Interviewer: What is the target?

Designer: It is the PTS EIIA type-2 domain of multiphosphoryl transfer protein 2 from Escherichia coli. The site spans helices, loops and some strand, mixing hydrophobic and charged side chains. All structures and binding effects here are computed predictions, not measurements.

Interviewer: The target sequence is: PLVTAECITLESDWRSKEEVLKGMTDNLLLAGRCRYPRKLEADLWAREAVFSTGLGFSFAIPHSKSEHIEQSTISVARLQAPVRWGDDEAQFIIMLTLNKHAAGDQHMRIFSRLARRIMHEEFRNALVNAASADAIASLLQHE

The starting antibody Fv, numbered sequentially along each chain, is: VH: QVQLVQSGAEVKKPGASVKVSCKAFGYTFTDHAMHWVRQAPGQGLEWVGWISPNGRYSNYAQKFQGRVTMTRDTSISTAYMELSRLRSDDTAVYYCARDGSPLSGNQIWGQGTMVTVSS VL: DIQMTQSPSSVSASVGDRVTIACRASESIYNFLNWYQQRPGKAPQLLIYAASNLKSGVPSRFSGSGSGTDFTLTINSLQPEDFATYYCQQALELPLTFGGGTKLEIK

Backbone model:
């Protein structure tokens, strides 16, 4: 499955974009979905360099189509405090890492749909106020 | 005001190296990546490479691999591009460019640095 | 690498004309396409991002359209200050790649 509770971190105390990306890729290693988290992190930074992934509303969707993710995954971090994300801030991070060989145009379909859903206040509120990792996973299940 | 200010024009001989600087003003330097793009006289735009906001990651276009190094000094908000073993076809204007945002489109370009390589 | 093919390489037009510039990507780049204007002796300036969004301050006579592999920049009611070279650029992945440019000459 794309979404698993093992890759959802609530009330994270990460204090920077760097800590967020490092920690979320480390979680993918721990979940058995990535063997080389620093290589996956490099792919995420390369994607950020094309344009920042901050969406406004304190949300960001860092993403990459990478050969270093074994199984395509949507990861989540809900931070205790917002962090800088390019010209924006982000407190709710949804990281999309898709296996390069399986992706086709899947990653853009998922990214576009997720970005559109985040534009709706009721969806944002549901994510921000979710009581558990399983609740967040359920909200994201249609990705 | 947000801007990128580059070092002045350089004239070099083949085989030499050049190091171009790009100083950032008006934004938090460590929030953004820096790209380098060049343009030979009368030609189009060509991406040279990039360096991540924290300086830990960089990639260079294949044709520059092994000849270019990109660095940054966060204490003075300055990015650098060094190109070695210069050839006459490296003659170009070299631009630094900060990444932008899909929400705002706030890409920022430096004014360009002319590097002329002639014997 | 994603190749960007831009046409025409140059165009001559009169003030008031409608000008259309085409850009084609070698593979789908969805809507991750930027358009730049470059006046002689100046750095490129972003006009349009994400295929169709005008950067703040860009006149409404500029518009962008397309998705996937085929994109178009349109200038309605051409003005004398629009004399410049225009570039498309894919913003999907590194290495960043640009179209070859279209030089717009005003008759």
């Amino acid at each position: 499955p794309l979404v698993t509770a093992e890759c959802i971190t609530l009330e994270s105390d990460w204090r920077s974009k760097e800590e967020v990306l490092k920690g979320m890729t480390d979680n993918l290693l721990l979940a058995g979905r990535c063997r080389y988290p620093r290589k996956l992190e490099a792919d995420l930074w390369a994607r950020e360099a094309v344009f920042s992934t901050g969406l406004g509303f304190s949300f960001a969707i860092p993403h990459s189509k990478s050969e270093h993710i074994e199984q395509s995954t949507i990861s989540v971090a809900r931070l205790q405090a917002p962090v800088r994300w390019g010209d924006d801030e982000a407190q709710f991070i949804i990281m999309l890492t898709l296996n390069k060989h399986a992706a086709g145009d899947q990653h853009m379909r998922i990214f576009s749909r997720l970005a559109r859903r985040i534009m709706h206040e009721e969806f944002r509120n549901a994510l921000v106020n979710a009581a558990s990792a399983d609740a967040i996973a359920s909200l994201l299940q249609h990705e | 005001q947000v801007q990128l200010v580059q070092s002045g024009a350089e004239v070099k001989k083949p085989g030499a190296s050049v190091k171009v600087s790009c100083k950032a003003f008006g934004y938090t330097f460590t929030d953004h990546a820096m790209h380098w793009v060049r343009q030979a006289p009368g030609q189009g735009l060509e991406w040279v490479g990039w360096i991540s906001p924290n300086g830990r990651y960089s990639n260079y276009a294949q044709k520059f691999q092994g000849r270019v190094t990109m660095t940054r000094d966060t204490s003075i908000s300055t990015a650098y591009m060094e190109l070695s073993r210069l050839r006459s076809d490296d003659t170009a204007v070299y631009y630094c460019a900060r990444d932008g945002s899909p929400l705002s489109g706030n890409q920022i370009w430096g004014q360009g640095t002319m590097v002329t390589v002639s014997s | 690498d994603i190749q960007m093919t831009q046409s025409p390489s140059s165009v001559s037009a009169s003030v008031g004309d409608r000008v259309t510039i085409a850009c084609r990507a070698s593979e789908s780049i969805y809507n991750f396409l930027n358009w730049y204007q470059q006046r002689p002796g100046k750095a490129p300036q972003l006009l349009i991002y994400a295929a169709s969004n005008l950067k703040s301050g860009v006149p409404s006579r500029f518009s962008g359209s397309g998705s996937g592999t085929d994109f178009t920049l349109t200038i309605n009611s051409l003005q004398p200050e629009d004399f410049a070279t225009y570039y498309c650029q894919q913003a999907l992945e590194l290495p960043l790649t640009f179209g070859g440019g279209t030089k717009l000459e005003i008759k």

Is heavy-chain Asp99Glu with light-chain Tyr30Ser likely to strengthen binding?

Designer: Yes, likely. The longer glutamate rests against target Ala49 and Phe51, whereas aspartate only grazes the surface. Serine gives up most of tyrosine's contact with target Asp105 and Met108. Neither earns the credit alone, and both enter the best design so far, the baseline for each new mutant.

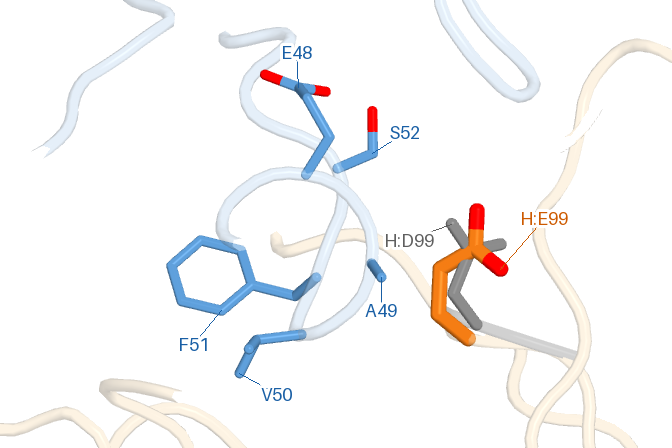
Heavy-chain Asp99Glu near target Ala49 and Phe51, with the old side chain gray, the new orange and target residues blue. Dashes in these pictures mark polar contacts in a single prediction; a bond that most other predictions lack is treated as absent in the text.

Interviewer: Does heavy-chain His32Asn cost us any binding?

Designer: Yes, predicted binding falls. Asparagine keeps the hydrogen bond to target Asp87 but loses contact with Gly86, suggesting that the ring's fit matters too.

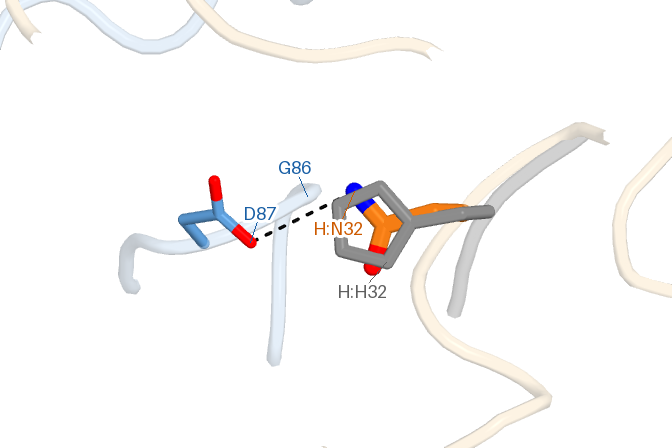
Heavy-chain His32Asn beside target Gly86 and Asp87.

Interviewer: Would dropping light-chain Leu94Phe mean missing a better binder?

Designer: No, drop it; predicted binding declines sharply. Leucine sits against target Ala46 and Val50, where a ring may be too bulky, though the mutant has no reliable pose to confirm that.

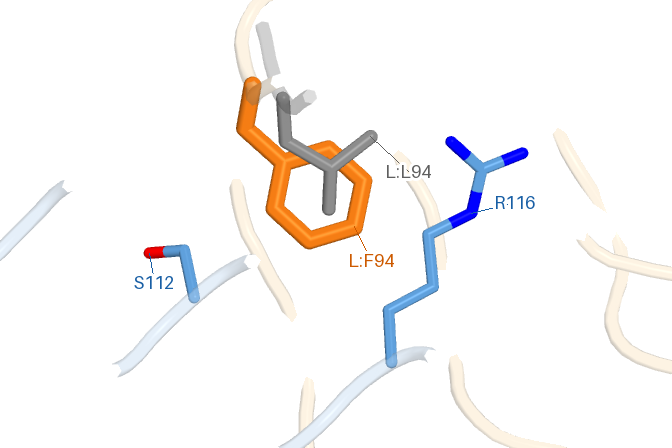
Light-chain Leu94Phe near target Ser112 and Arg116, with the old binder overlaid on the new pose.

Interviewer: Is heavy-chain Glu99Ala likely to improve binding?

Designer: No, it probably weakens it. Alanine only brushes target Ala49 and Val50, and heavy-chain Gly100 loses its backbone bond to target Ser52. Glutamate's reach toward target Phe51 seems useful, so it stays.

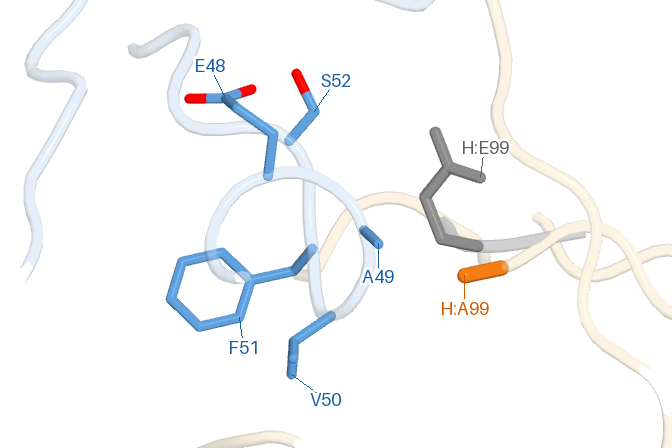
Heavy-chain Glu99Ala beside target Ala49, Val50 and Phe51.

Interviewer: Is there a cost to heavy-chain His35Ser?

Designer: No, predicted binding holds. Histidine's hydrogen bond to the target's Ala49 backbone disappears, and serine makes no lasting contact. The pose changes, however, so that bond may still matter in the original arrangement. Histidine stays.

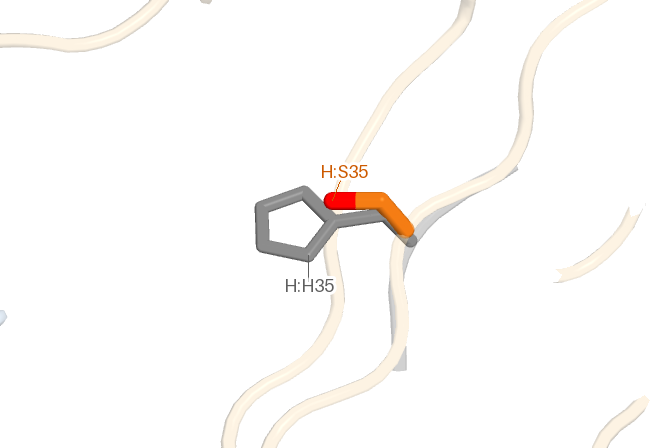
Heavy-chain His35Ser, with the old binder overlaid on the new pose and no target residue close enough to draw.

Interviewer: If I skip heavy-chain Arg56Ala, do I miss an improvement?

Designer: No, it is expected to bind about the same. It removes a salt bridge to target Glu18, which appears dispensable.

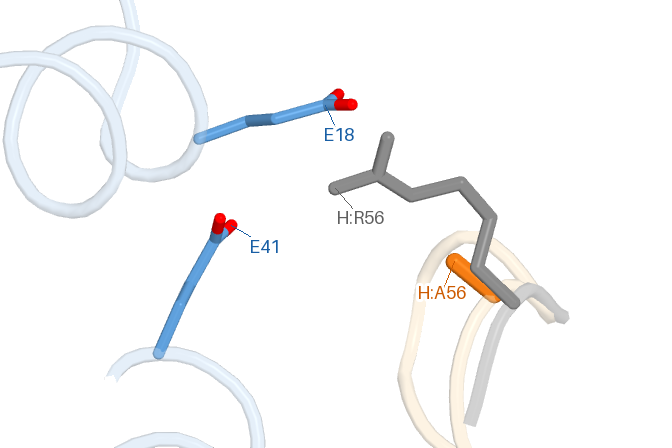
Heavy-chain Arg56Ala near target Glu18 and Glu41.

Interviewer: Should heavy-chain His32Arg tighten binding?

Designer: No, it probably weakens it greatly, leaving no trustworthy pose. Arginine could complement target Asp87 in charge, but may be too long for histidine's place beside target Gly86.

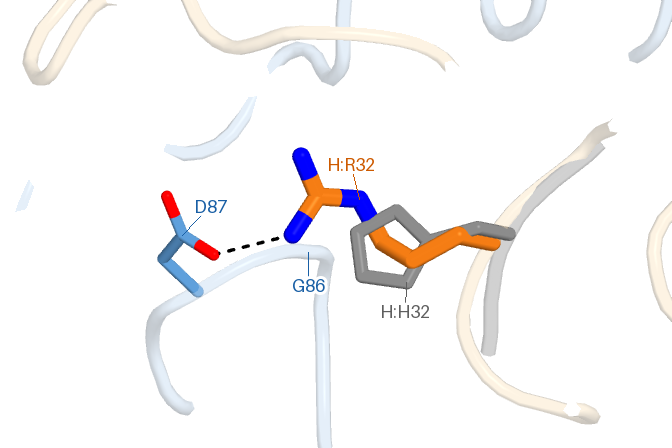
Heavy-chain His32Arg beside target Gly86 and Asp87.

Interviewer: Do we lose anything with heavy-chain Leu103Arg?

Designer: No, modelled binding holds. Arginine keeps leucine's contact with target Leu55, adds Gly56 and forms a salt bridge with Asp88. The contacts don't explain the lack of gain, and leucine stays.

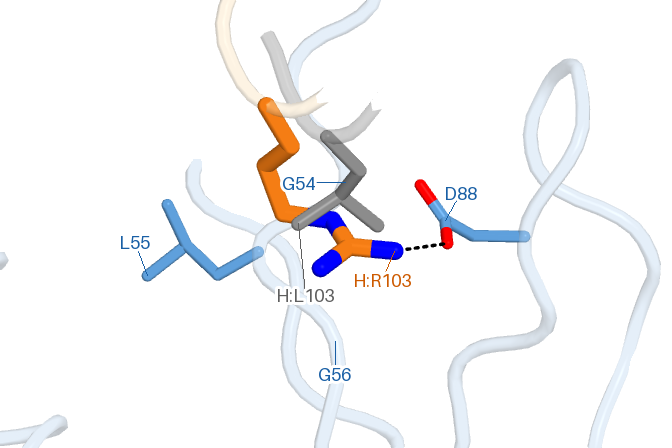
Heavy-chain Leu103Arg near target Leu55, Gly56 and Asp88.

Interviewer: Would omitting heavy-chain His32Trp with light-chain Ser30Glu overlook a better binder?

Designer: No, predicted binding falls steeply, and the pose is uncertain. Tryptophan may crowd histidine's spot by target Asp87, but the new charge near target Met108 could also contribute.

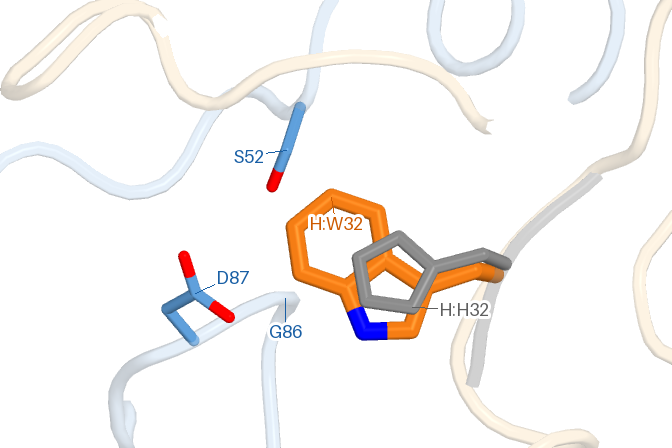
Heavy-chain His32Trp near target Ser52, Gly86 and Asp87.

Interviewer: Is heavy-chain Gly100Tyr likely to help?

Designer: No, it probably hurts badly, and no dependable pose emerges. Glycine bonds backbone to backbone with target Ser52, an approach that may leave no room for a large side chain.

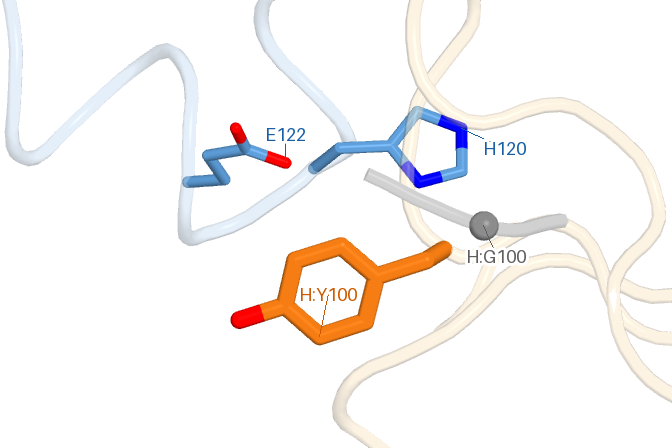
Heavy-chain Gly100Tyr near target His120 and Glu122, with the old binder overlaid on the new pose.

Interviewer: Does pairing heavy-chain Arg56His and Gly100Gln cost anything?

Designer: Yes, the predicted loss is large, with no convincing pose. Since alanine is tolerated at 56, I suspect the loss of glycine beside target Ser52, although this pair doesn't isolate it.

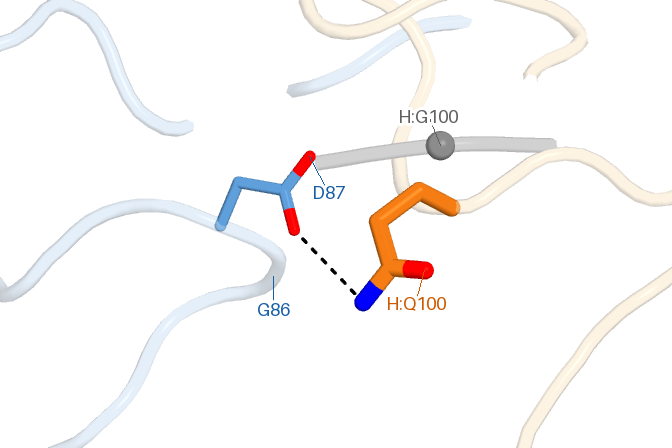
Heavy-chain Gly100Gln near target Gly86 and Asp87, with the old binder overlaid on the new pose.

Interviewer: Suppose I drop heavy-chain Leu103Phe with light-chain Leu94Val. Am I missing a gain?

Designer: No, computed binding is about level. Phenylalanine touches target Leu55 as leucine does, while the smaller valine keeps target Ala46 but loses Val50. Elsewhere, a hydrogen bond to target Asp105 appears and heavy-chain Gly100's bond goes, so effects may cancel. Neither mutation is kept.

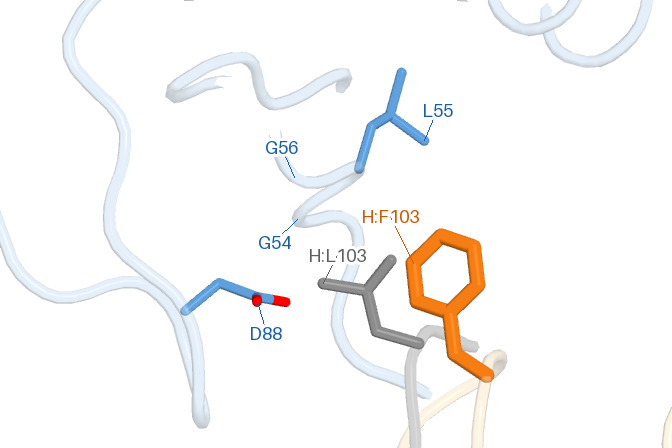
Heavy-chain Leu103Phe near target Gly54, Leu55 and Gly56.

Interviewer: Is heavy-chain Pro102Ile likely to strengthen binding?

Designer: Yes, likely. Isoleucine retains proline's contact with target Phe51 and reaches Phe111. It also makes a backbone hydrogen bond with target Ser52, plausibly through the amide hydrogen that proline lacks. It joins the best design so far.

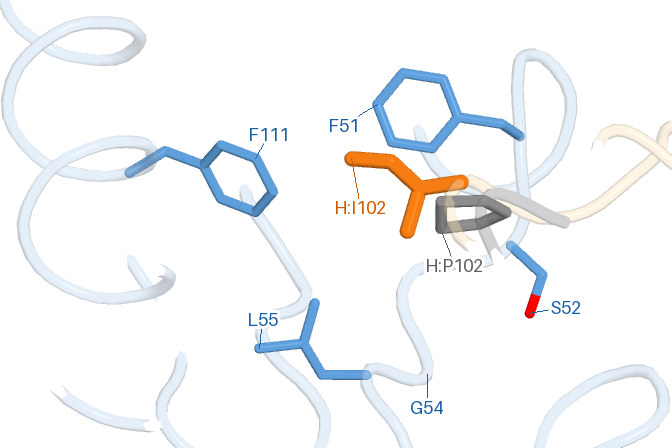
Heavy-chain Pro102Ile beside target Phe51, Ser52 and Phe111.

Interviewer: Does heavy-chain Asp31Gly carry a penalty?

Designer: Yes, a large predicted one. Aspartate lies against target Arg84 and Gly86 and forms a salt bridge with the arginine, while glycine scarcely reaches either. Heavy-chain Arg56 loses its salt bridges too.

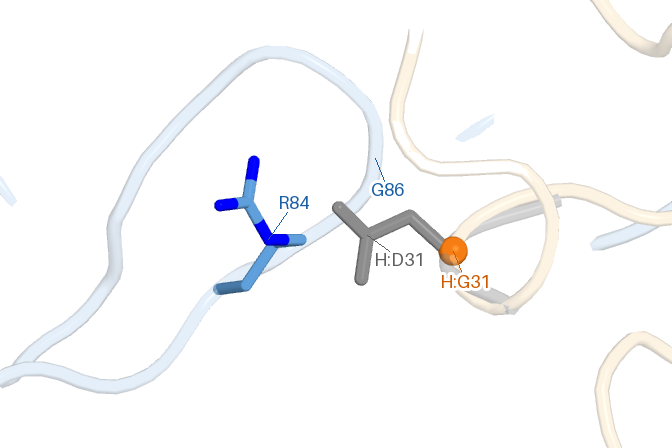
Heavy-chain Asp31Gly beside target Arg84 and Gly86.

Interviewer: Would leaving out heavy-chain Asn106Lys forfeit a better binder?

Designer: No, expected binding is similar. Both side chains only skim target Asp87, so the added positive charge finds no steady partner.

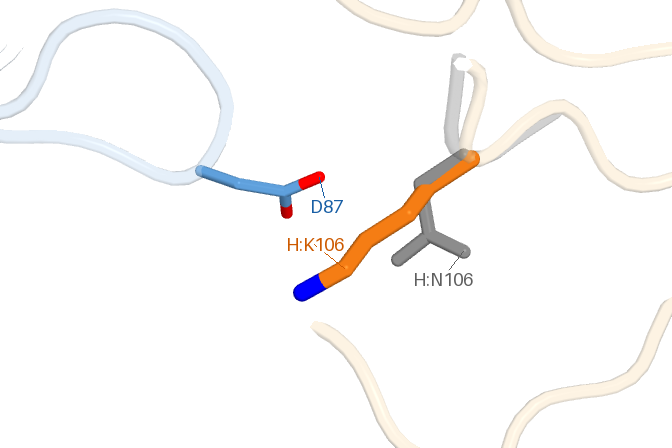
Heavy-chain Asn106Lys near target Asp87.

Interviewer: Should heavy-chain Ser101Asn improve binding?

Designer: Yes, probably. Serine hardly meets target Phe51 and Ser52, whereas asparagine hydrogen-bonds to target Asp88 and the backbones of Ser52 and Gly54. Its longer side chain, both donor and acceptor, seems to suit this loop. It is carried forward.

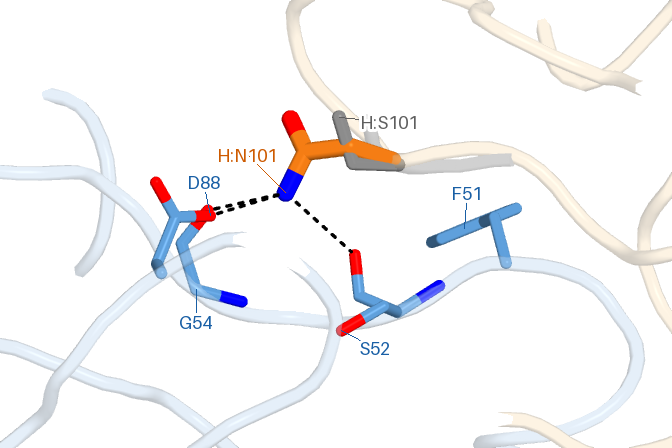
Heavy-chain Ser101Asn beside target Ser52, Gly54 and Asp88.

Interviewer: Does heavy-chain Ile102Leu with light-chain Ser30Trp sacrifice any binding?

Designer: No, it is predicted to hold. Leucine keeps target Phe51, Phe111 and the Ser52 bond, trading Thr53 for Leu55. Tryptophan extends beyond target Met108 to Asp105 and Arg109. Losses elsewhere at target Arg84, Glu18 and Glu41 may offset that. Neither is adopted.

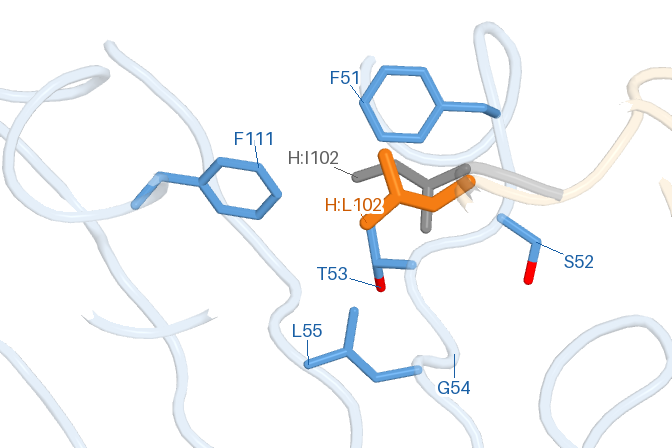
Heavy-chain Ile102Leu near target Phe51, Leu55 and Phe111.

Interviewer: If I set aside heavy-chain Asp31Trp, do I miss a stronger binder?

Designer: No, predicted binding drops sharply. Tryptophan still touches target Arg84 but cannot form the salt bridge, and heavy-chain Asn101 loses its bonds to the target backbone. Taken with the glycine result, this suggests the negative charge matters.

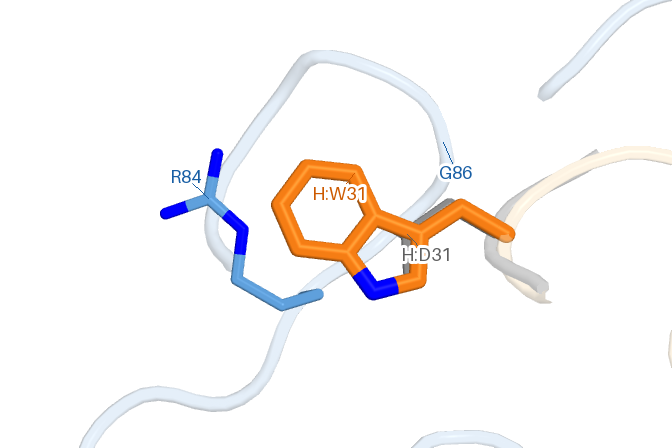
Heavy-chain Asp31Trp beside target Arg84 and Gly86.

Interviewer: Which design is best overall?

Designer: The one combining heavy-chain Asp99Glu, Ser101Asn and Pro102Ile with light-chain Tyr30Ser. It is predicted to bind far better than the start, with a confidently modelled interface.

Its sequence is: VH: QVQLVQSGAEVKKPGASVKVSCKAFGYTFTDHAMHWVRQAPGQGLEWVGWISPNGRYSNYAQKFQGRVTMTRDTSISTAYMELSRLRSDDTAVYYCAREGNILSGNQIWGQGTMVTVSS VL: DIQMTQSPSSVSASVGDRVTIACRASESISNFLNWYQQRPGKAPQLLIYAASNLKSGVPSRFSGSGSGTDFTLTINSLQPEDFATYYCQQALELPLTFGGGTKLEIK

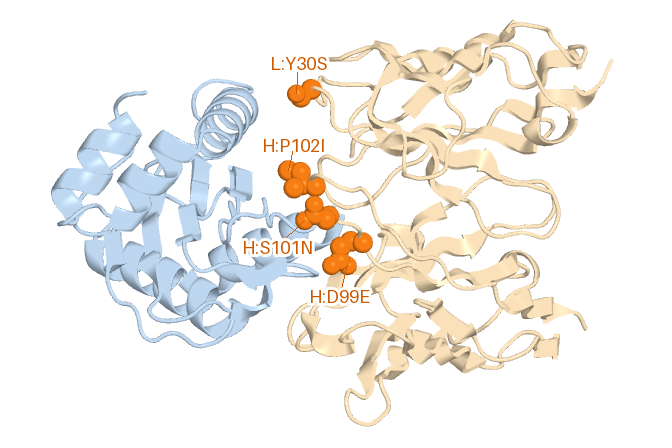
The whole final complex, with the target pale blue, the binder pale orange and the mutated side chains as orange spheres.

Interviewer: So what does this target want from a binder?

Designer: The predictions favor a heavy-chain CDR3 fitted closely to the target from Ala49 to Gly54: glutamate at 99 for reach, glycine at 100 for closeness, asparagine at 101 for hydrogen bonds, and a branched hydrophobic residue at 102 against target Phe51 and Phe111. They also favor heavy-chain Asp31 opposite target Arg84, heavy-chain His32 by target Asp87, and a modest aliphatic residue at light-chain 94. Heavy-chain Trp50 and Tyr57 and light-chain Phe32 supply aromatic packing, though no mutant tests them.

The changes to avoid are removing the acid at heavy-chain 31, replacing His32, and adding bulk at heavy-chain 100 or light-chain 94. Extra positive charge at heavy-chain 103 or 106 brings no predicted gain, even beside the target's aspartates.